Designing an antibody against a bacterial GIY-YIG domain-containing protein

The starting design is an antibody Fv whose heavy and light chains both rest on helices and loops of a bacterial GIY-YIG domain-containing protein.

Target sequence: MERRSHVYMLASRRNGTLYTGSTIDLARRIYEHRTGAMPGFTRDYGVTMLVWYEEYPRINDARIREYAIKRWRRAWKLALIEAFNPARRDLYEELGF

Starting design: VH: QVQLVQSGAEVKKPGASVKVSCKASGYTFTYHTIHWVRQAPGQGLEWMGYILPRNGETKYHQNFKDRVTMTRDTSISTAYMELSRLRSDDTAVYYCARPGDSFPGQGGLAYWGQGTTVTVSS VL: DIVMSQSPSSLSASVGDRVTITCKSSQSIYSSITKKNFLAWYQQKPGKSPKLLIYWASNRESGVPDRFSGSGSGTDFTLTISSLQPEDFATYYCQQGYRGKTFGQGTKLEIK

Computed backbone of the complex, before any changes:
Amino acid sequence: MERRSHVYMLASRRNGTLYTGSTIDLARRIYEHRTGAMPGFTRDYGVTMLVWYEEYPRINDARIREYAIKRWRRAWKLALIEAFNPARRDLYEELGF
Amino acid sequence: QVQLVQSGAEVKKPGASVKVSCKASGYTFTYHTIHWVRQAPGQGLEWMGYILPRNGETKYHQNFKDRVTMTRDTSISTAYMELSRLRSDDTAVYYCARPGDSFPGQGGLAYWGQGTTVTVSS
Amino acid sequence: DIVMSQSPSSLSASVGDRVTITCKSSQSIYSSITKKNFLAWYQQKPGKSPKLLIYWASNRESGVPDRFSGSGSGTDFTLTISSLQPEDFATYYCQQGYRGKTFGQGTKLEIK
């Protein structure tokens, strides 16, 4: 099976607001966040920069991880991002668009 | 089935602007970026930038940032590229192009318009 | 910009020959996050739009004959045509899609 599920984090800027989500189609989901097609928190606060993601074979696995991360302290989320993306680059560009 | 059809050839004088259109069909227009690439006579390919059609967000190559404007009209599935303050070295074929459907994206451009020749001469 | 350097700039070969074109990037175009090299190869015939042949360095686009293959990773990439056909007379371009897009200068393939 080639298709993978993801848990991901968005940021408003380098040290800005964080958002955690999960999806079966990361490219489409990030495009929706970035373009304002998804009403809610990320649109209202401009939280659209992809800074971290993690791949899972099934959406249920990603959802479990999403719930865990959402309850973490901010410092733990930042440490995860630092280990993965120390330059805090907008990873949207690395998705091959 | 995916098709990108561009507007016809243009002849312009230095200092003018040109606006090239790219009508998309065979897919949901708002699901994919539209890129613009030009090719001067006898030269290679030069990427100019892209537009995200759903919200109009653009990214321009630094060489064109001050002179290019990319727009779209989602009601007619059409993207536009306007290049201002034309010079003779802007004479080229201008292409619109779209990535393929893969995840992650291909990094490349699977579908191309037929090209629009823009000639800039005094 | 990530600079893409192709070699050779031109090449003459006979029908049936094995042809190799190389492309080097000024920095790595491999993403450890997506696990892809964002390297594409195109064929362009005079007066025509480019045609995508290869993406992710080695994946053949649908409808492209299997005599076309790509290989390489990081900064060094190769397009191979295993048995050259008369319709393969064209200019070939590599392109990185990791940070913006940058094309190589092209390789003109002429049939003897």

Antibody residues carry H: for the heavy chain or L: for the light chain, target residues have no prefix, and numbering is sequential along each chain. All structures and outcomes here are computed predictions, not measurements.

CDR-H2 meets the helical residues R34 and T35, with salt bridges from H:E57 to R34 and from H:K59 to E93. CDR-H3 touches A27 and bonds to the backbone of the target's tail at L95 and G96. The light chain lies along that tail and reaches the strand residue Y53. Each variant is made from the working design, the best so far, and replaces it only if predicted to be better.

1. H:G105S adds a small polar side chain to a CDR-H3 glycine that bonds backbone to backbone with L95. Is this variant a poorer binder than the working design? Result: No, it is predicted to be equivalent, and the glycine stays. The serine only grazes L95 and the hydrogen bond is gone, which suggests that this bond contributes little here.

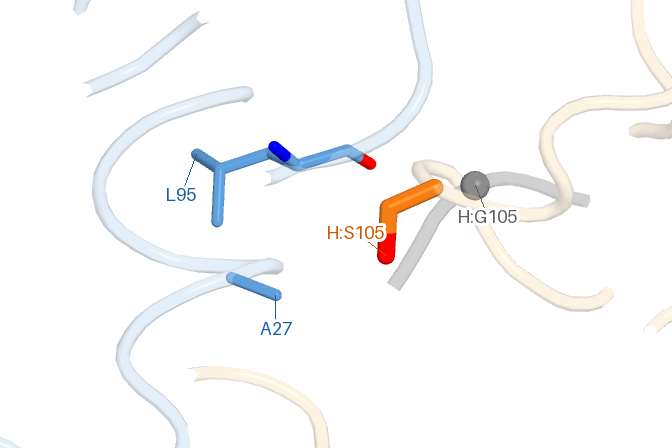
H:G105S beside A27 and L95, with the old side chain gray, the new one orange and target residues blue. The close-ups each come from a single predicted structure, whose polar contacts are dashed; the text counts only contacts that most of the models share.

2. H:K59N+H:G107P replaces the lysine paired with E93 and a CDR-H3 glycine whose backbone bonds to that of G96. Does the variant bind more tightly? Result: No, predicted binding is weaker, and no reliable pose emerges. Asparagine lacks the charge for a salt bridge, while proline restricts the backbone and removes its amide hydrogen, so either could be responsible.

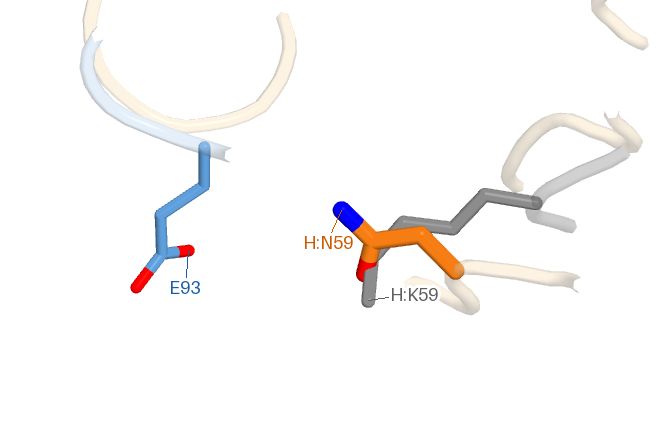
H:K59N shown with E93.

3. H:T33Y+H:R54V+L:S31N alters a CDR-H1 threonine with no stable contact, a CDR-H2 arginine resting on T35 and a CDR-L1 serine brushing E94. How should the variant rank? Result: Above the working design in predicted binding, so all three changes are carried forward. The pose shifts. H:Y33 lies against Y31 and F97 and hydrogen-bonds to R34, while its backbone bonds to Y31. H:V54 stays on T35, and L:N31 bonds to the backbone of E94. The tyrosine plausibly helps by spanning helix and tail, though its share cannot be separated.

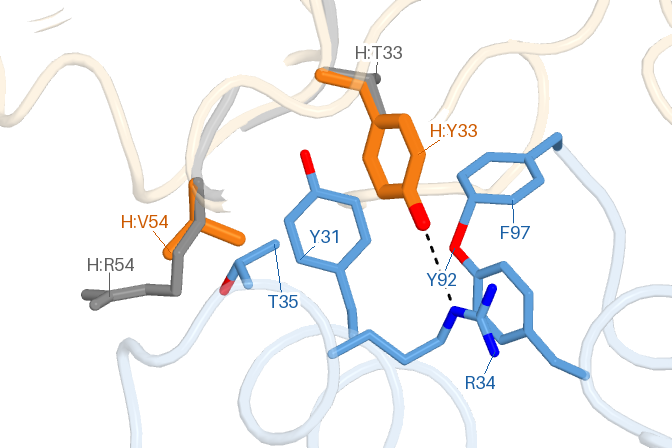
H:T33Y and H:R54V among Y31, R34, T35, Y92 and F97.

4. L:N31W+L:K35N replaces the asparagine bonded to E94 and a CDR-L1 lysine that forms a salt bridge with the strand residue E55. How does the variant stack up against the working design? Result: Behind it in predicted binding. The tryptophan contacts A27, Y92 and L95, but both polar links disappear, as do hydrogen bonds from H:H32 and H:Y33. The added nonpolar contact apparently cannot repay those losses.

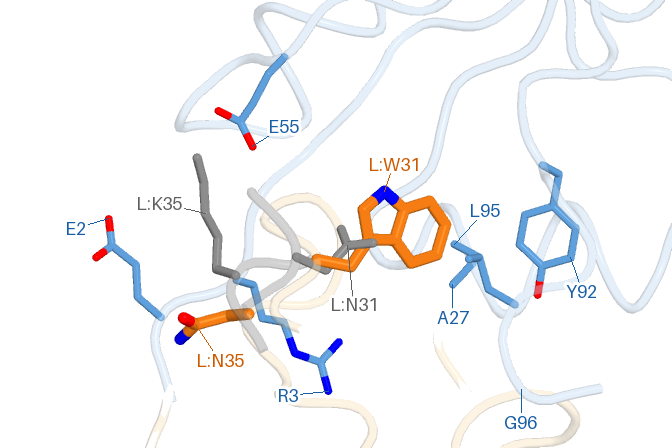
L:N31W and L:K35N with A27, E55, Y92 and L95.

5. H:Y31S+H:F103Y+L:T34A changes a CDR-H1 tyrosine covering the loop residues G36 and A37, a phenylalanine skimming R28, and a threonine in light contact with E2, A27 and L95. Is this an upgrade? Result: No, it is a large predicted downgrade, with no dependable pose. Losing the ring over those small loop residues may matter, although the other changes could contribute.

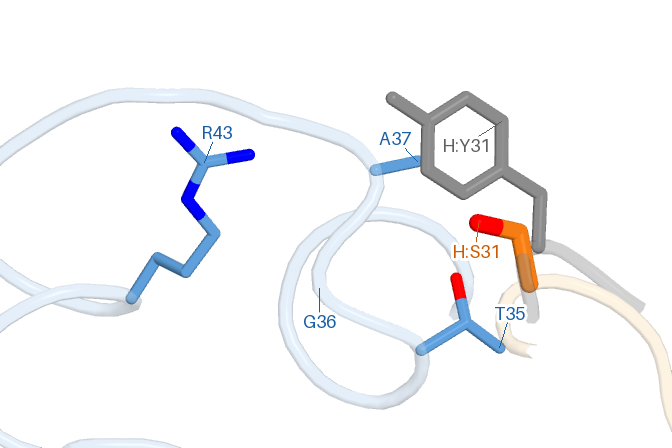
H:Y31S near T35, G36, A37 and R43.

6. H:G107I puts a branched side chain on a CDR-H3 glycine that has no lasting contact in the current pose. What consequence does this have? Result: Predicted binding becomes weaker. The isoleucine reaches G96, but H:Y33 loses its backbone bond to Y31 and H:Q106 leaves A27. Glycine's small size or flexibility may help the surrounding loops settle.

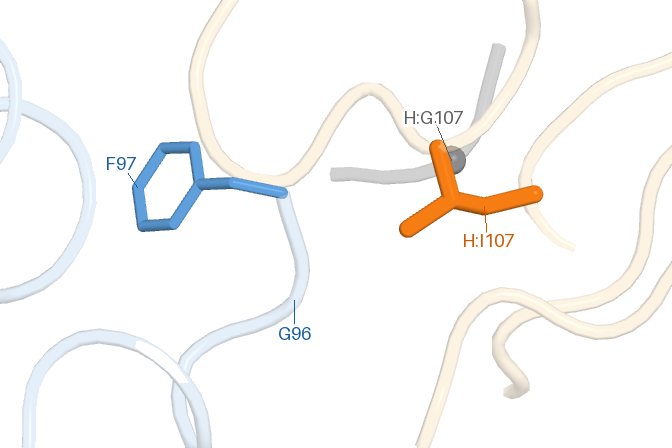
H:G107I beside G96 and F97.

7. H:S102I+H:G105R enlarges two CDR-H3 residues that hydrogen-bond through their backbones, the serine to R28 and the glycine now to F97. Is the variant a poorer binder? Result: Yes, it is predicted to be poorer. The isoleucine finds no steady partner, the arginine leans on Y31, and both bonds are lost. Bulk may keep this loop's backbone from approaching the target.

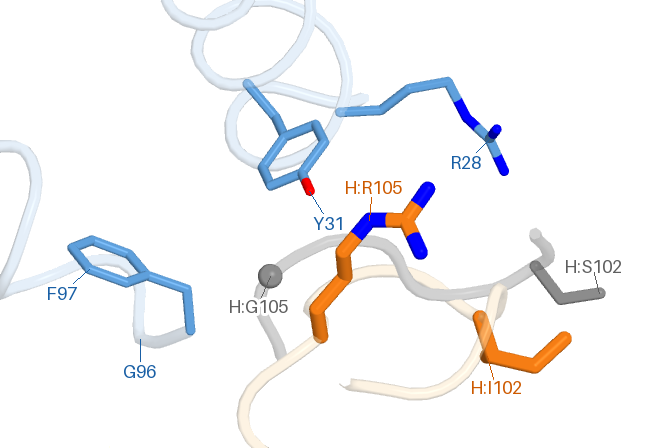
H:S102I and H:G105R with R28, Y31, G96 and F97.

8. H:H32L+H:Y33S+L:G97Y replaces a histidine bonded to Y31, the tyrosine linking Y31, R34 and F97, and a CDR-L3 glycine just touching G96. Does the variant bind more tightly? Result: No, modelled binding is far weaker, and the antibody cannot be placed with confidence. Leucine cannot reproduce the histidine's hydrogen bond and serine lacks tyrosine's reach, so the hold around Y31 probably suffers. Crowding by L:Y97 is also possible.

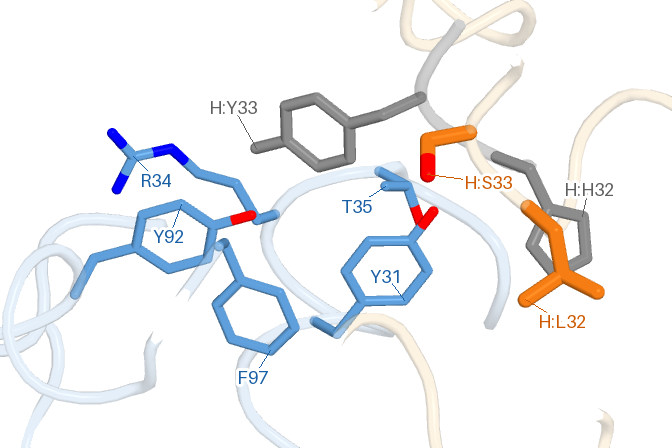
H:H32L and H:Y33S among Y31, R34, T35, Y92 and F97.

9. L:F38Y+L:Y98F+L:G100D alters a CDR-L1 ring lying on L95 and G96, a CDR-L3 tyrosine grazing E93 and G96, and a glycine without stable contact. How should the variant rank? Result: Level with the working design in predicted binding, so it is not adopted. L:Y38 adds a bond to the backbone of L95, L:F98 brushes G96 and L:D100 finds no partner. CDR-H3 loses contacts with A27 and R28, perhaps cancelling the gain.

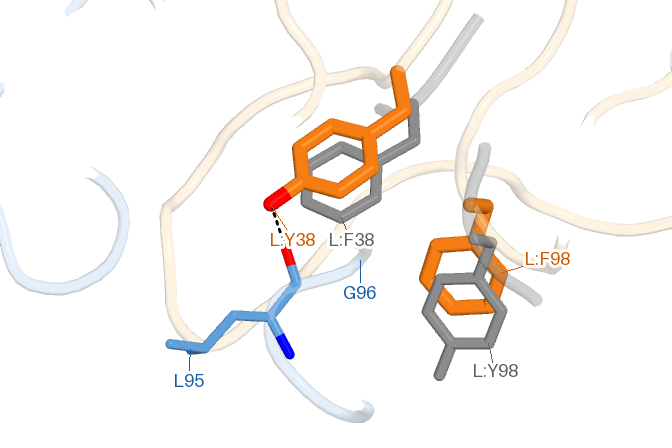
L:F38Y and L:Y98F beside L95 and G96.

10. H:L52Y+H:S102G+H:P104T changes a CDR-H2 leucine against T35, the serine bonded to R28, and a CDR-H3 proline seated on R28 and Y31. How does the variant stack up? Result: Far behind the working design in predicted binding, with an uncertain pose. Adding glycine while removing proline could loosen CDR-H3, and tyrosine may be too large for the leucine's place beside the helix.

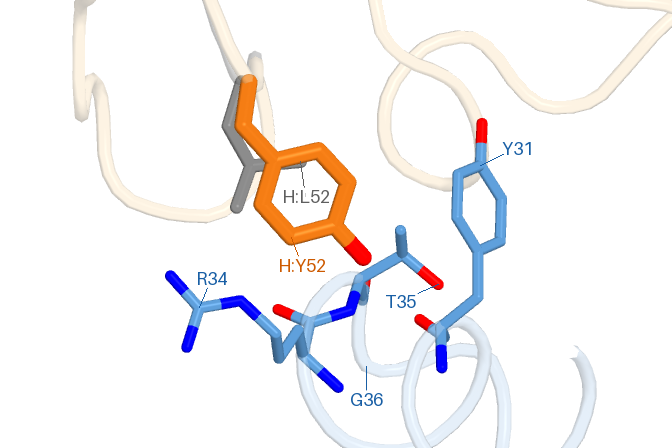
H:L52Y with Y31, R34, T35 and G36.

11. H:V54R restores arginine where valine rests on T35, at the end of a target helix. Is this an upgrade? Result: Yes, a predicted upgrade, and it becomes the working design. The arginine lies along T35 and G36 and hydrogen-bonds to the target backbone at H33 and R43, while H:Q106 moves from A27 to G96. As the only change, it earns the credit, probably because it reaches backbone groups that valine's side chain cannot bond to.

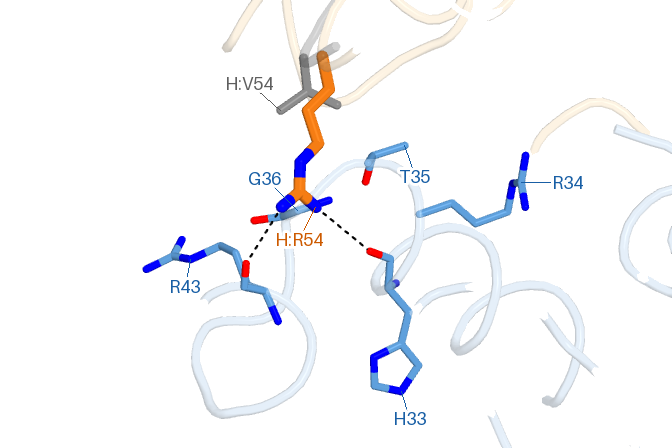
H:V54R among target residues H33, T35, G36 and R43.

12. H:Y31W+H:K59Y+L:I33T replaces the tyrosine over G36 and A37, the lysine paired with E93, and a CDR-L1 isoleucine nestled against Y53, E94 and L95. What does this do to binding? Result: Predicted binding becomes much weaker. There is no trustworthy pose to explain why, but threonine would cover the largely nonpolar patch less well, the salt bridge would go, and tryptophan might fit poorly.

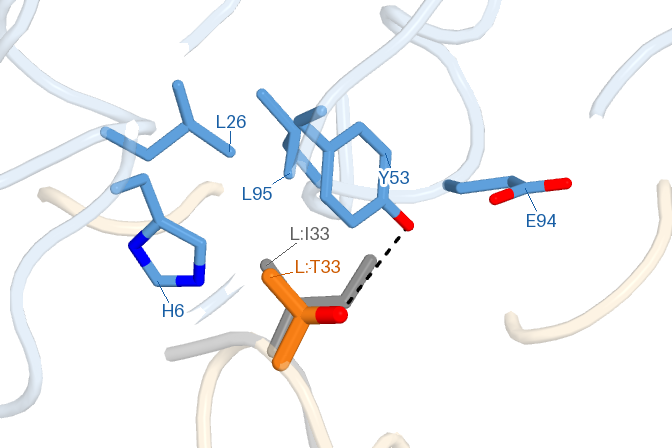
L:I33T with target residues H6, L26, Y53, E94 and L95.

13. H:R54K+H:G105Y+L:F38V changes the arginine bonded to H33 and R43, a glycine now only skimming G96 and F97, and the ring on L95 and G96. Is the variant a poorer binder? Result: Yes, poorer by prediction. H:Y105 bonds to D25 and contacts A27, R28 and F97, yet the lysine keeps only T35 and the valine has no lasting contact. Lost backbone bonds may outweigh what the tyrosine adds.

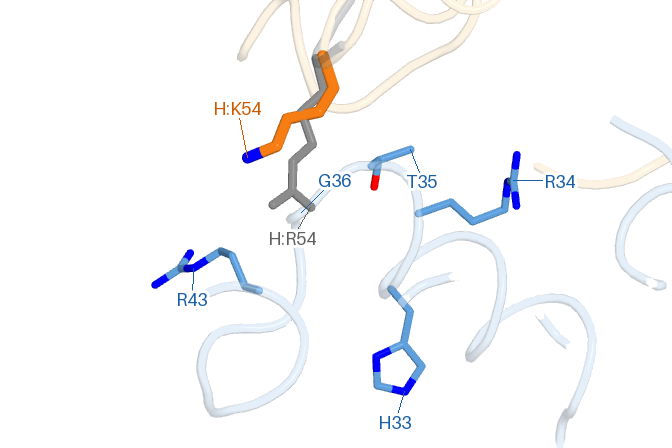
H:R54K among target residues H33, T35, G36 and R43.

14. H:R54T+L:F38L shortens that same arginine, with its bonds to H33 and R43, and swaps the ring on L95 and G96 for leucine. Does the variant bind more tightly? Result: Yes, it is predicted to, and both changes enter the working design. Threonine sits on T35 and bonds to its backbone. The leucine only brushes the tail, but H:Q106 and L:K101 gain bonds to the backbone of L95 and G96, respectively. A short hydrogen-bonding side chain may suffice at H:54, and leucine may leave the tail room, though neither effect is isolated.

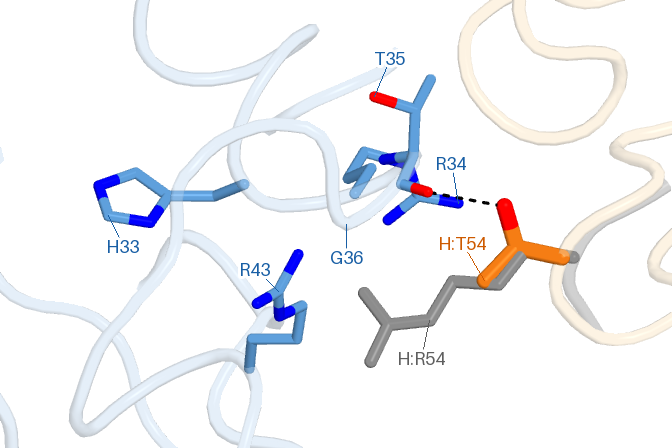
H:R54T among target residues H33, T35, G36 and R43.

15. H:D101L+L:L38I+L:K101R alters a CDR-H3 aspartate grazing R28, the leucine brushing L95 and G96, and the CDR-L3 lysine bonded to the backbone of G96 and F97. How should the variant rank? Result: Far below the working design in predicted binding, without a reliable pose. Arginine keeps the charge but may not match lysine's geometry at the tail, and removing a negative charge near R28 could also hurt.

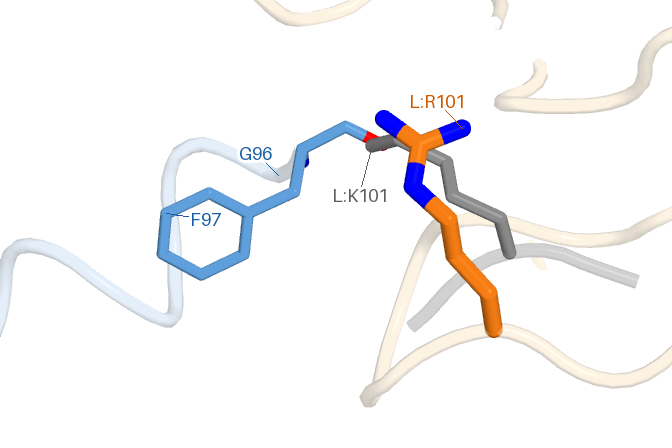
L:K101R beside G96 and F97.

16. H:L52Y+L:N31Q+L:I33L replaces the leucine on R34 and T35, the asparagine bonded to E94, and the isoleucine against L26, Y53, E94 and L95. How does the variant stack up? Result: Far behind in predicted binding. Each new residue finds partners: tyrosine bonds to R34, glutamine keeps the E94 bond, and leucine contacts H6, L26, Y53 and L95. However, the pose shifts, and H:H32 and H:Y33 lose their bonds to Y31, which probably costs more than the local gains return.

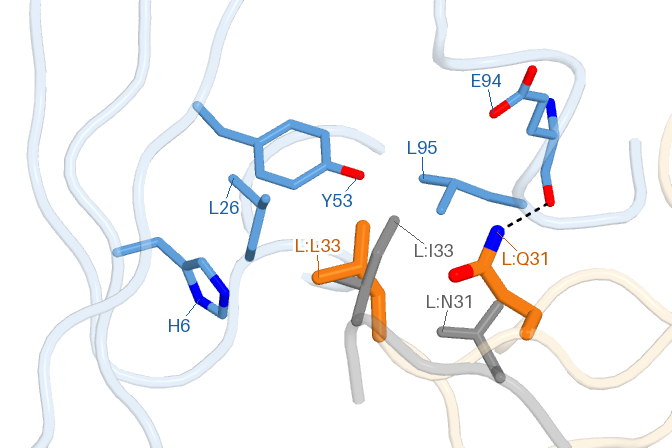
L:N31Q and L:I33L with target residues H6, L26, Y53, E94 and L95.

17. H:Y50H+H:T54I+L:K35T changes a CDR-H2 tyrosine bonded to Y92, the threonine bonded to T35 and the lysine paired with E55. Is this an upgrade? Result: No, a predicted downgrade. Isoleucine still rests on T35 but has no hydroxyl, the histidine only grazes F97, and L:T35 merely skims E2 and R4. Any of the lost polar links could account for the decline.

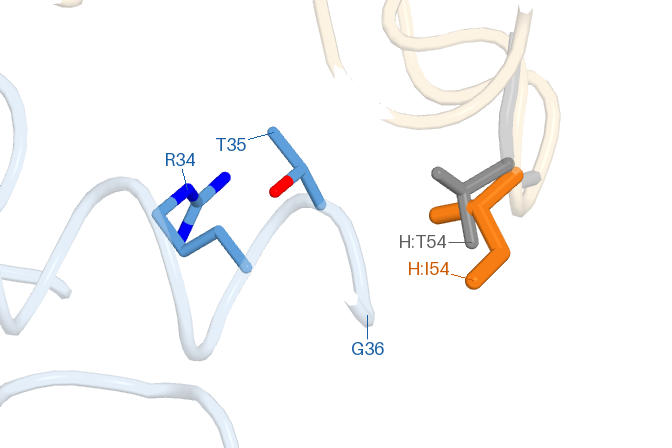
H:T54I beside R34, T35 and G36.

18. H:K59N+L:K101M removes two positive charges, one now only lightly touching E93 and the other bonded to the backbone of G96 and F97. What is the consequence for binding? Result: It is predicted to weaken. The asparagine makes only glancing contacts, methionine lies against F97 without hydrogen bonds, and H:Y50 loses its bond to Y92. Nonpolar contact seems a poor substitute for lysine's hold on the tail, though the changes are not separated.

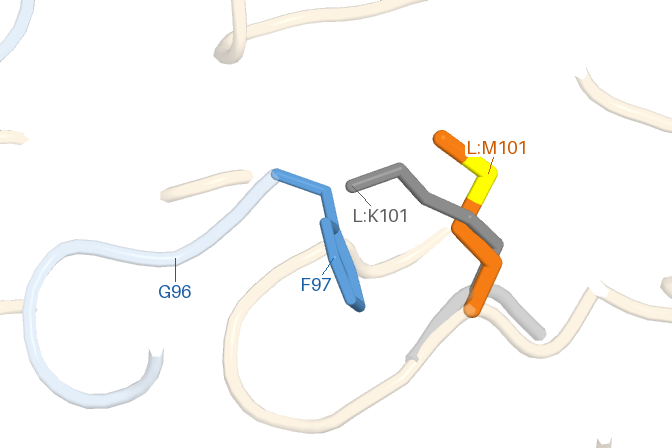
L:K101M beside G96 and F97.

The best design overall is variant 14, which differs from the start by H:T33Y+H:R54T+L:S31N+L:F38L. It is predicted to bind far better than the start, and its interface is modelled with moderate confidence.

Final design: VH: QVQLVQSGAEVKKPGASVKVSCKASGYTFTYHYIHWVRQAPGQGLEWMGYILPTNGETKYHQNFKDRVTMTRDTSISTAYMELSRLRSDDTAVYYCARPGDSFPGQGGLAYWGQGTTVTVSS VL: DIVMSQSPSSLSASVGDRVTITCKSSQSIYNSITKKNLLAWYQQKPGKSPKLLIYWASNRESGVPDRFSGSGSGTDFTLTISSLQPEDFATYYCQQGYRGKTFGQGTKLEIK

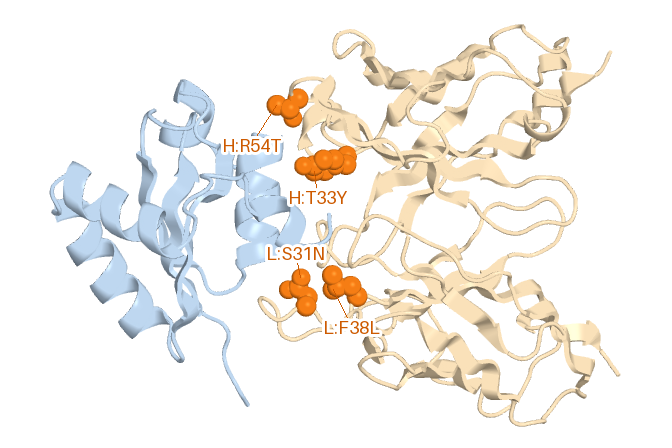
The whole final complex, with the target pale blue, the antibody pale orange and side chains that differ from the start as orange spheres.

The predictions favor a binder that holds both the helix around Y31 and the tail ending at F97. On the helix, they favor tyrosine at H:33 to span Y31, R34 and F97, supported by a hydrogen-bonding histidine at H:32, leucine at H:52 and an acid at H:57 facing R34. H:Y31 covers the adjoining loop. H:54 does best when it bonds to the target backbone, as threonine and arginine do.

Toward the tail, the favored design offers hydrogen bonds from H:Y50 to Y92, and from L:N31, H:Q106 and L:K101 to the backbone of E94 through F97. Isoleucine at L:33 covers the nonpolar patch of L26, Y53 and L95, and lysine at L:35 pairs with E55, while L:38 need not be aromatic.

Most of these preferences are inferred from grouped changes. With that caution, the predictions argue against a large ring at H:52, bulky or rigid replacements for the CDR-H3 glycines at H:105 and H:107, and trading polar links for nonpolar contact, especially when the hydrogen bonds to Y31 are lost along the way.